The target is an acyl-CoA thioesterase from Alcaligenaceae.

Target sequence: MRWADADALNHLNNAVYFRYMEEGRISMFYTSHAPQSSQFGPVVVHCSCDFKKSIVYPATVRVTHRLIRIGRSSMEHEVDLSVVDGDKAELRAQGRSVMVWMDFKADKSHPWPADVLEALSRVMKR

Starting minibinder: PPDTRTAFLPLPDGTVLAFPVEPDEEAARRLGAEAPPHAVFLIRAVPIPREEAERRIAAGESDYR

Computed backbone of the complex, before any changes:
């Protein structure tokens, strides 16, 4: 399996890039202290990534989520992954994600609760 | 710090990639005046032995996702 090659340990495969995007997304909610619920939560409905240059670990990666569109029940972010070395940052991948606020009991989207939006606005700065 | 979390990703070779995630306040400020709303995080992916990851998960760090 090519995943198990020794070189694979030092170079990220494409799936790991999506993991960086996911972890940044989760951390937006985590650091916002948005209310948690078993009935409602965000669901990713679209995630894409343009892979520009490899990341070799160990690495410090800056993940920037920029809100480019917000709907009644959705958010779209553009996501940059850059490797940081001192003062320098080099863009390695750029992606997009769309998440939807979901009512899991009703199995459909639900408007963003005001308290969740307020919590997220404290993390997503201008 | 309460704003830091670590994620763990098992790798095929039996090691685990640790993803400590923290806000990057300085980078966010640098962007903020001219940018759309944004959140900026630093992730320091480091391979660690599986046993170390298991100890840290048991000690209360984030689980595998």
């Amino acid at each position: 399996m090519r995943w198990a090659d020794a070189d694979a340990l030092n170079h990220l495969n494409n799936a790991v890039y999506f993991r960086y995007m996911e972890e940044g997304r989760i951390s937006m909610f985590y650091t916002s202290h948005a209310p948690q619920s078993s009935q409602f939560g965000p669901v990713v409905v679209h995630c894409s990534c343009d892979f520009k240059k490899s990341i070799v670990y160990p690495a410090t990666v800056r993940v920037t989520h920029r809100l480019i569109r917000i709907g009644r029940s959705s958010m779209e972010h553009e996501v940059d992954l850059s490797v940081v070395d001192g003062d320098k940052a080099e863009l390695r991948a750029q992606g997009r994600s769309v998440m939807v606020w979901m009512d899991f009991k009703a199995d459909k989207s639900h408007p963003w609760p005001a308290d969740v939006l307020e919590a997220l606005s404290r993390v997503m700065k201008r | 710090p309460p704003d830091t979390r670590t994620a763990f990703l098992p790798l095929p070779d039996g090691t685990v990639l640790a993803f400590p995630v923290e806000p990057d306040e300085e980078a966010a400020r640098r962007l903020g005046a001219e940018a759309p709303p944004h959140a900026v995080f630093l992730i320091r992916a480091v391979p660690i032995p599986r046993e170390e990851a298991e100890r840290r998960i048991a000690a209360g760090e984030s689980d595998y996702r």

Every structure and outcome here is a computational prediction, with no experiment to confirm it.

Does the variant with V21Y, A27T and R65L outperform the starting binder?

Prediction: No, it does far worse. Originally, binder Arg65 forms a salt bridge with target Glu22, Ala27 rests against target Arg62, and Val21 grazes target Glu23 and Ser27. The variant cannot be placed reliably on the target. Losing the salt bridge may hurt, but the swaps cannot be judged separately.

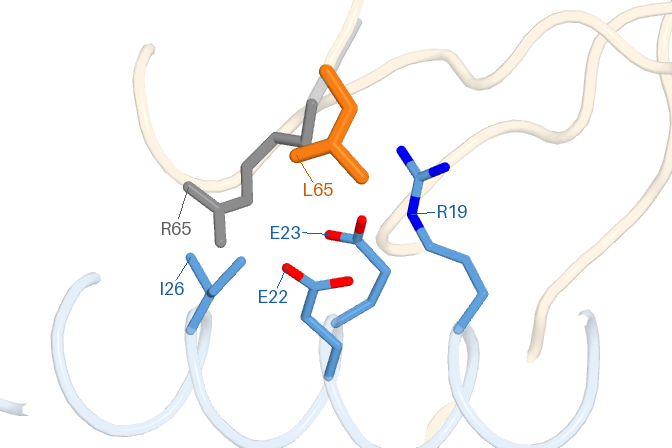
R65L laid onto the earlier pose, with the old side chain gray, the new one orange, and target Arg19, Glu22, Glu23 and Ile26 blue. Dashes in these pictures mark polar contacts in a single prediction; only those that persist from model to model count as bonds in the text.

What does D3E do to binding?

Prediction: It reduces it. In a binder loop, Asp3 lies against target Thr31, whereas the longer glutamate hydrogen-bonds to target His33. The charge is unchanged, so the extra reach may be trading a snug contact for a less useful one.

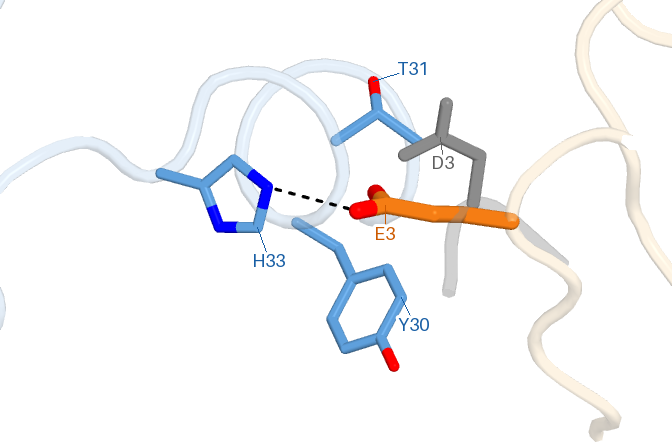
D3E beside target Tyr30, Thr31 and His33.

Can the variant with H38P, L42T and I43A out-bind the running best?

Prediction: No, it falls far short. These positions lie in the binder's third strand, where His38 hydrogen-bonds to the backbone of target Lys125, Leu42 leans on target Arg62, and Ile43 meets target Tyr20 and Val63. No dependable complex emerges afterward. Proline lacks a backbone NH to donate, and the other swaps remove hydrophobic surface, so any of them could contribute.

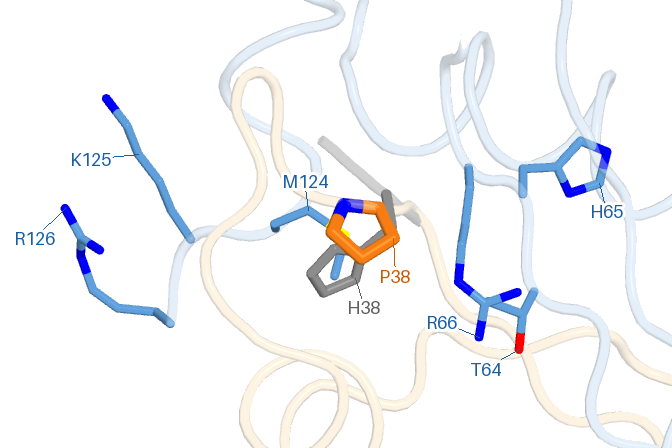
H38P near target Arg66, Lys125 and Arg126.

Would P47I bind less well than the running best?

Prediction: No, it would bind better. Both proline and isoleucine contact target Tyr57 from the far end of the third strand. With isoleucine, binder Ala45 also reaches that tyrosine, Val46 meets target Pro58, and Pro12 meets target Leu12, although Arg44 slips off target Thr60. Isoleucine suits an extended backbone and probably helps this stretch settle. P47I is carried forward.

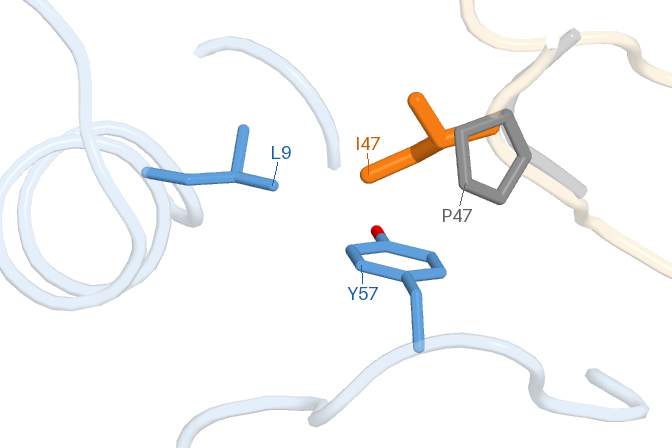
P47I with target Leu9 and Tyr57.

Would V21H, L31N and A45W together change binding?

Prediction: Yes, it would be far weaker. Binder Val21 and Leu31 only skim the target, but Ala45 tucks against target Tyr20 and Tyr57 while its backbone pairs with target Ala59. The variant has no convincing bound arrangement. Tryptophan may overcrowd the alanine's site, though that swap is not tested alone.

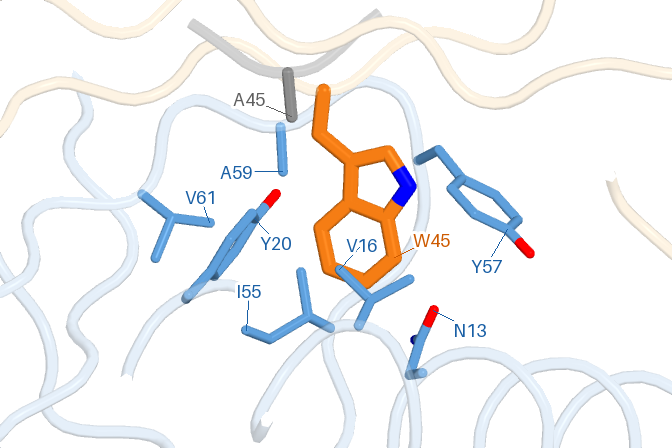
A45W among target Tyr20, Tyr57, Ala59 and Val61.

Is it fair to say that R30E outperforms the running best?

Prediction: No, the two are on par. Arg30, on the binder's first helix, sits close to the likewise positive target Arg62. Glutamate removes that pairing of like charges but finds no lasting contact, which suggests the repulsion costs little. Arg30 stays.

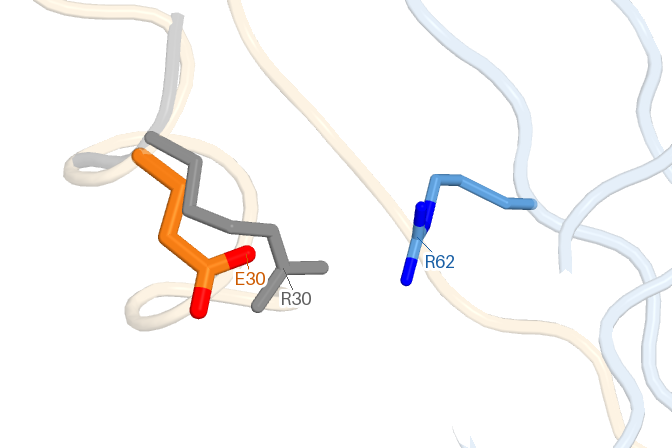
R30E near target Arg62.

What is the consequence of I43W for binding?

Prediction: Binding is greatly reduced. Binder Ile43 fits against target Tyr20 and Val63, and its backbone hydrogen-bonds to target Val61. With tryptophan, the binder's placement becomes uncertain. Being hydrophobic is apparently not enough here, and the large ring probably disrupts the strand pairing.

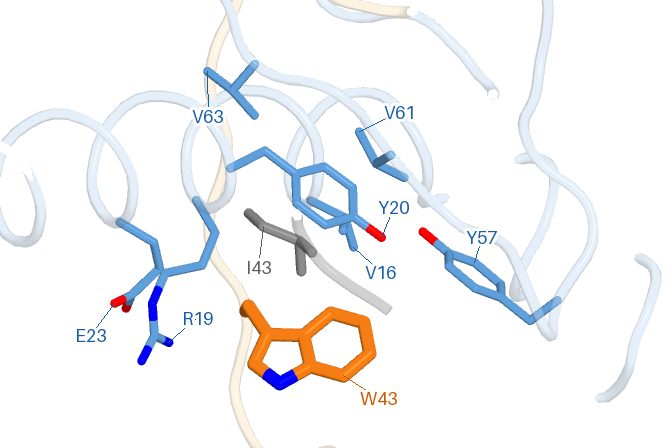
I43W laid onto the earlier pose, near target Tyr20, Val61 and Val63.

Can A39I out-bind the running best?

Prediction: Yes, it can. In the third strand, binder Ala39 touches target Met28 and pairs with the backbone of target His65. Isoleucine keeps both interactions and extends to target Val123 and Met124, apparently filling hydrophobic space that alanine leaves open. A39I joins P47I in the running best.

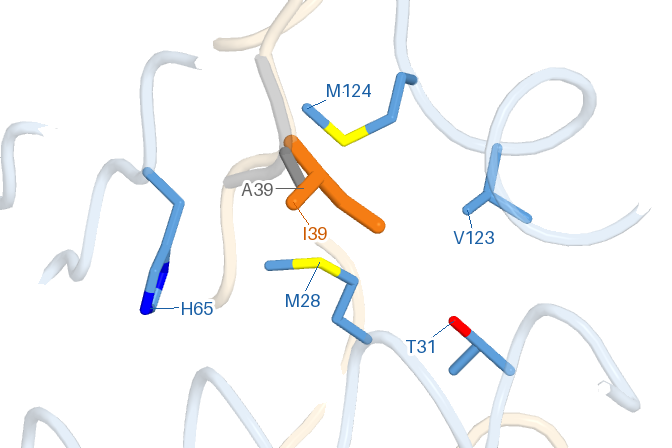
A39I with target Met28, His65, Val123 and Met124.

Would the variant with G32W, H38M and V40W bind less well than the running best?

Prediction: Yes, far less well. Beforehand, binder Gly32 just brushes target Arg126, His38 hydrogen-bonds to target Lys125, and Val40 sits against target Arg62 and Thr64. Afterward, no trustworthy binding mode appears. The bulky tryptophans and the loss of histidine's polar ring are all plausible causes.

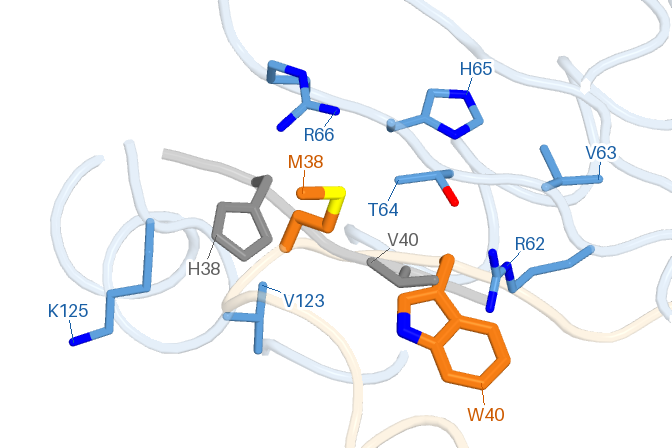
H38M and V40W near target Arg62, Thr64, Arg66 and Lys125.

Does I47P outperform the running best?

Prediction: No, it underperforms by a wide margin. The restored proline still contacts target Tyr57, but binder Val46 leaves target Pro58. At the strand's other end, binder Pro37 loses target Arg126, and His38 loses its side-chain hydrogen bond to target Lys125. Position 47 seems to influence how the whole strand sits, and isoleucine stays.

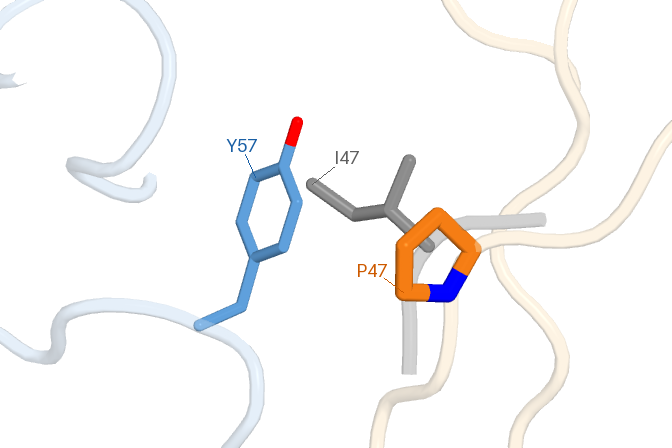
I47P beside target Tyr57.

How does V21I affect binding?

Prediction: Binding is essentially unaltered. On the binder's second strand, Val21 makes only glancing contact with target Glu23 and Ser27. Isoleucine sits more fully against that glutamate, evidently with little benefit on its own, and is not adopted here.

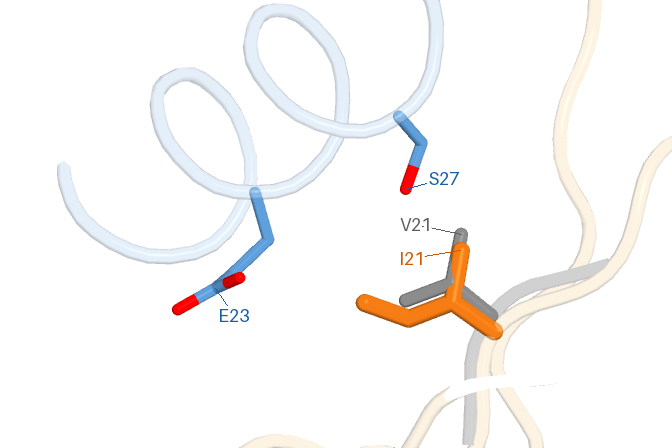
V21I with target Glu23 and Ser27.

Can V40F out-bind the running best?

Prediction: No, it falls far behind. Phenylalanine touches target Arg62 and Thr64 just as valine does, but nearby binder His38 loses its packing and side-chain hydrogen bond with target Lys125. The larger ring may nudge this part of the interface out of alignment.

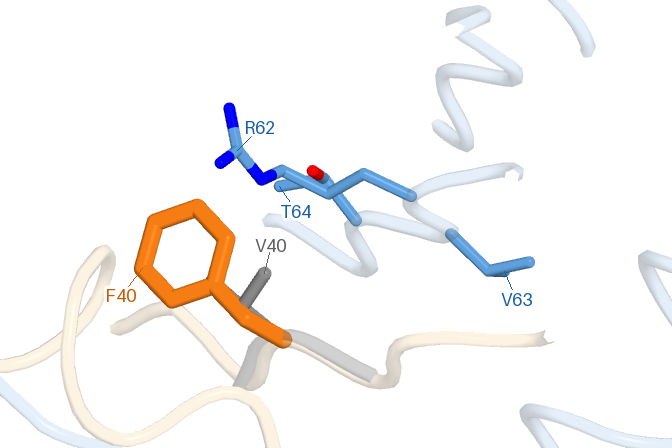
V40F beside target Arg62, Val63 and Thr64.

Would R44E bind less well than the running best?

Prediction: Yes, much less well. Binder Arg44, in the third strand, only grazes target Ala59 and Thr60, yet the glutamate variant cannot be positioned with confidence. The charge reversal may matter, but the contacts do not explain the result.

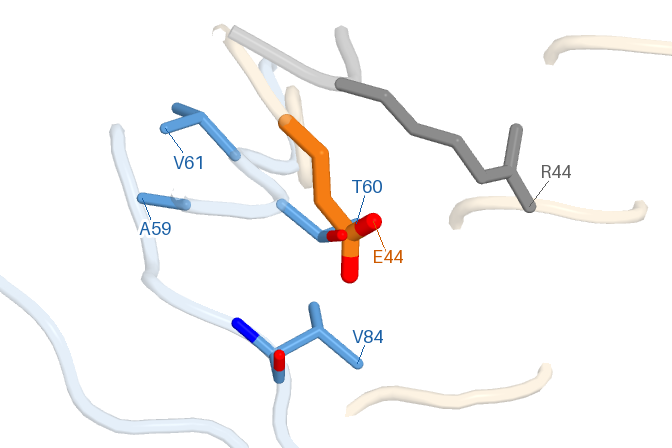
R44E laid onto the earlier pose, near target Ala59, Thr60 and Val84.

Would P20E, V21I and A33S together make the binder bind any differently?

Prediction: Yes, more strongly. Binder position 20 has no stable target contact before or after, Ile21 settles against target Glu23, and Ser33 gains a faint touch of target Arg126. Elsewhere, binder Arg5 adds a hydrogen bond to the backbone of target Glu23, Phe8 regains a backbone hydrogen bond to target Arg19, and Asp3 regains target Thr31, while Ala7 loses target Glu23. Since V21I alone ties, the gain presumably needs at least one of the other swaps. All three are carried forward.

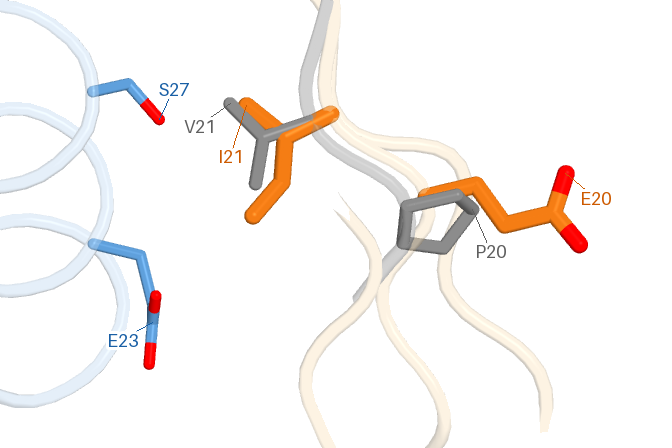
V21I and P20E with target Glu23 and Ser27.

Is I21R an improvement on the running best?

Prediction: No, it is far worse. Arginine trades isoleucine's contact with target Glu23 for packing and a hydrogen bond with target Ser27. Meanwhile, binder Arg5 loses its salt bridge and hydrogen bond to target Glu23, and Asp3 loses target Thr31. The new positive side chain may be displacing Arg5.

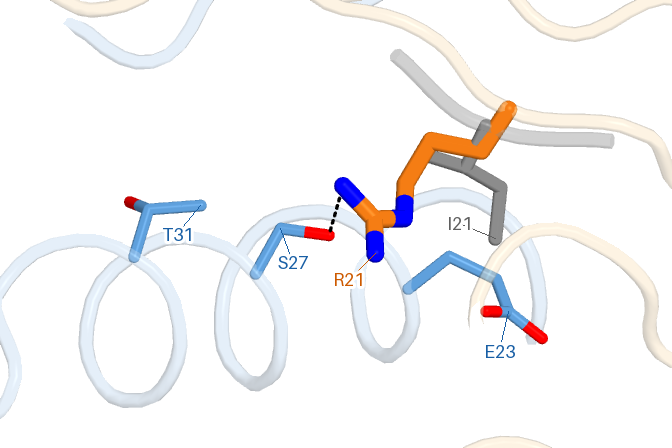
I21R near target Glu23, Ser27 and Thr31.

What does D3F mean for binding?

Prediction: It stays about the same. Phenylalanine keeps aspartate's contact with target Thr31 and adds target Tyr30, while binder Phe19 loses touch with target Glu23. These changes may offset each other, and a negative charge seems unnecessary here. Asp3 stays.

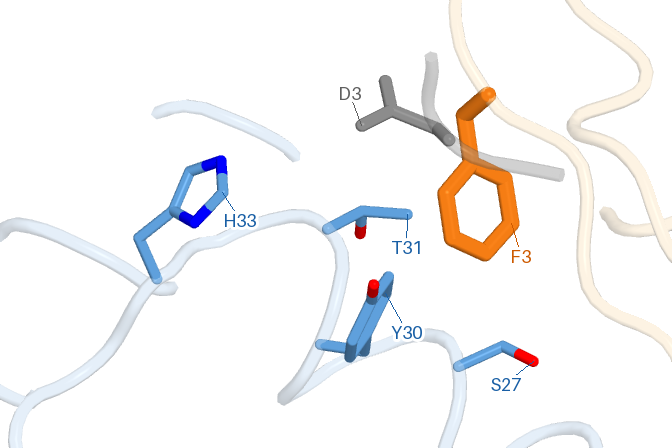
D3F beside target Tyr30, Thr31 and His33.

The best design overall carries P20E, V21I, A33S, A39I and P47I. Its interface is modelled with confidence, and it is predicted to bind far better than the start.

Final sequence: PPDTRTAFLPLPDGTVLAFEIEPDEEAARRLGSEAPPHIVFLIRAVIIPREEAERRIAAGESDYR

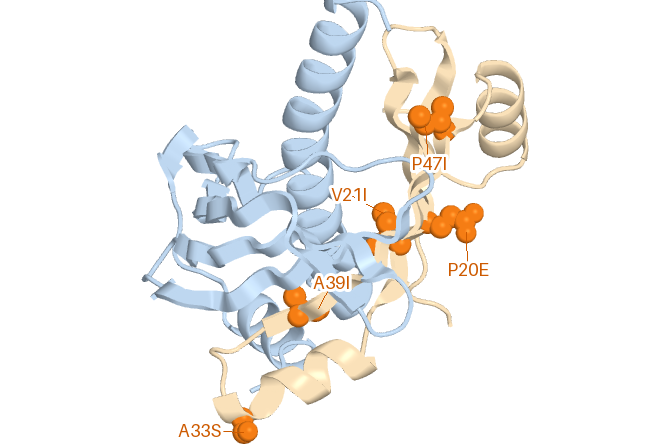
The final complex, with the target pale blue, the binder pale orange, and side chains that differ from the start as orange spheres.

So what does this target want? The predictions favor a binder strand whose backbone pairs with target His65, Val63, Val61 and Ala59, through binder positions 39, 41, 43 and 45. Its hydrophobic side chains should match the available room: isoleucine at 39 for the patch around target Met28, valine over phenylalanine at 40, isoleucine over tryptophan at 43, and isoleucine over proline at 47, beside target Tyr57.

The modelled interface also uses the binder's aromatic Phe19 and Phe41, small Ala45 and hydrogen-bonding His38, plus salt bridges from binder Arg5, Asp24 and Arg65 to target Glu23, Arg62 and Glu22, respectively, though none of these is tested alone. The predictions favor keeping a modest hydrophobic side chain at binder position 21, and avoiding arginine there, glutamate at 3 or 44, and large rings at 40 or 43.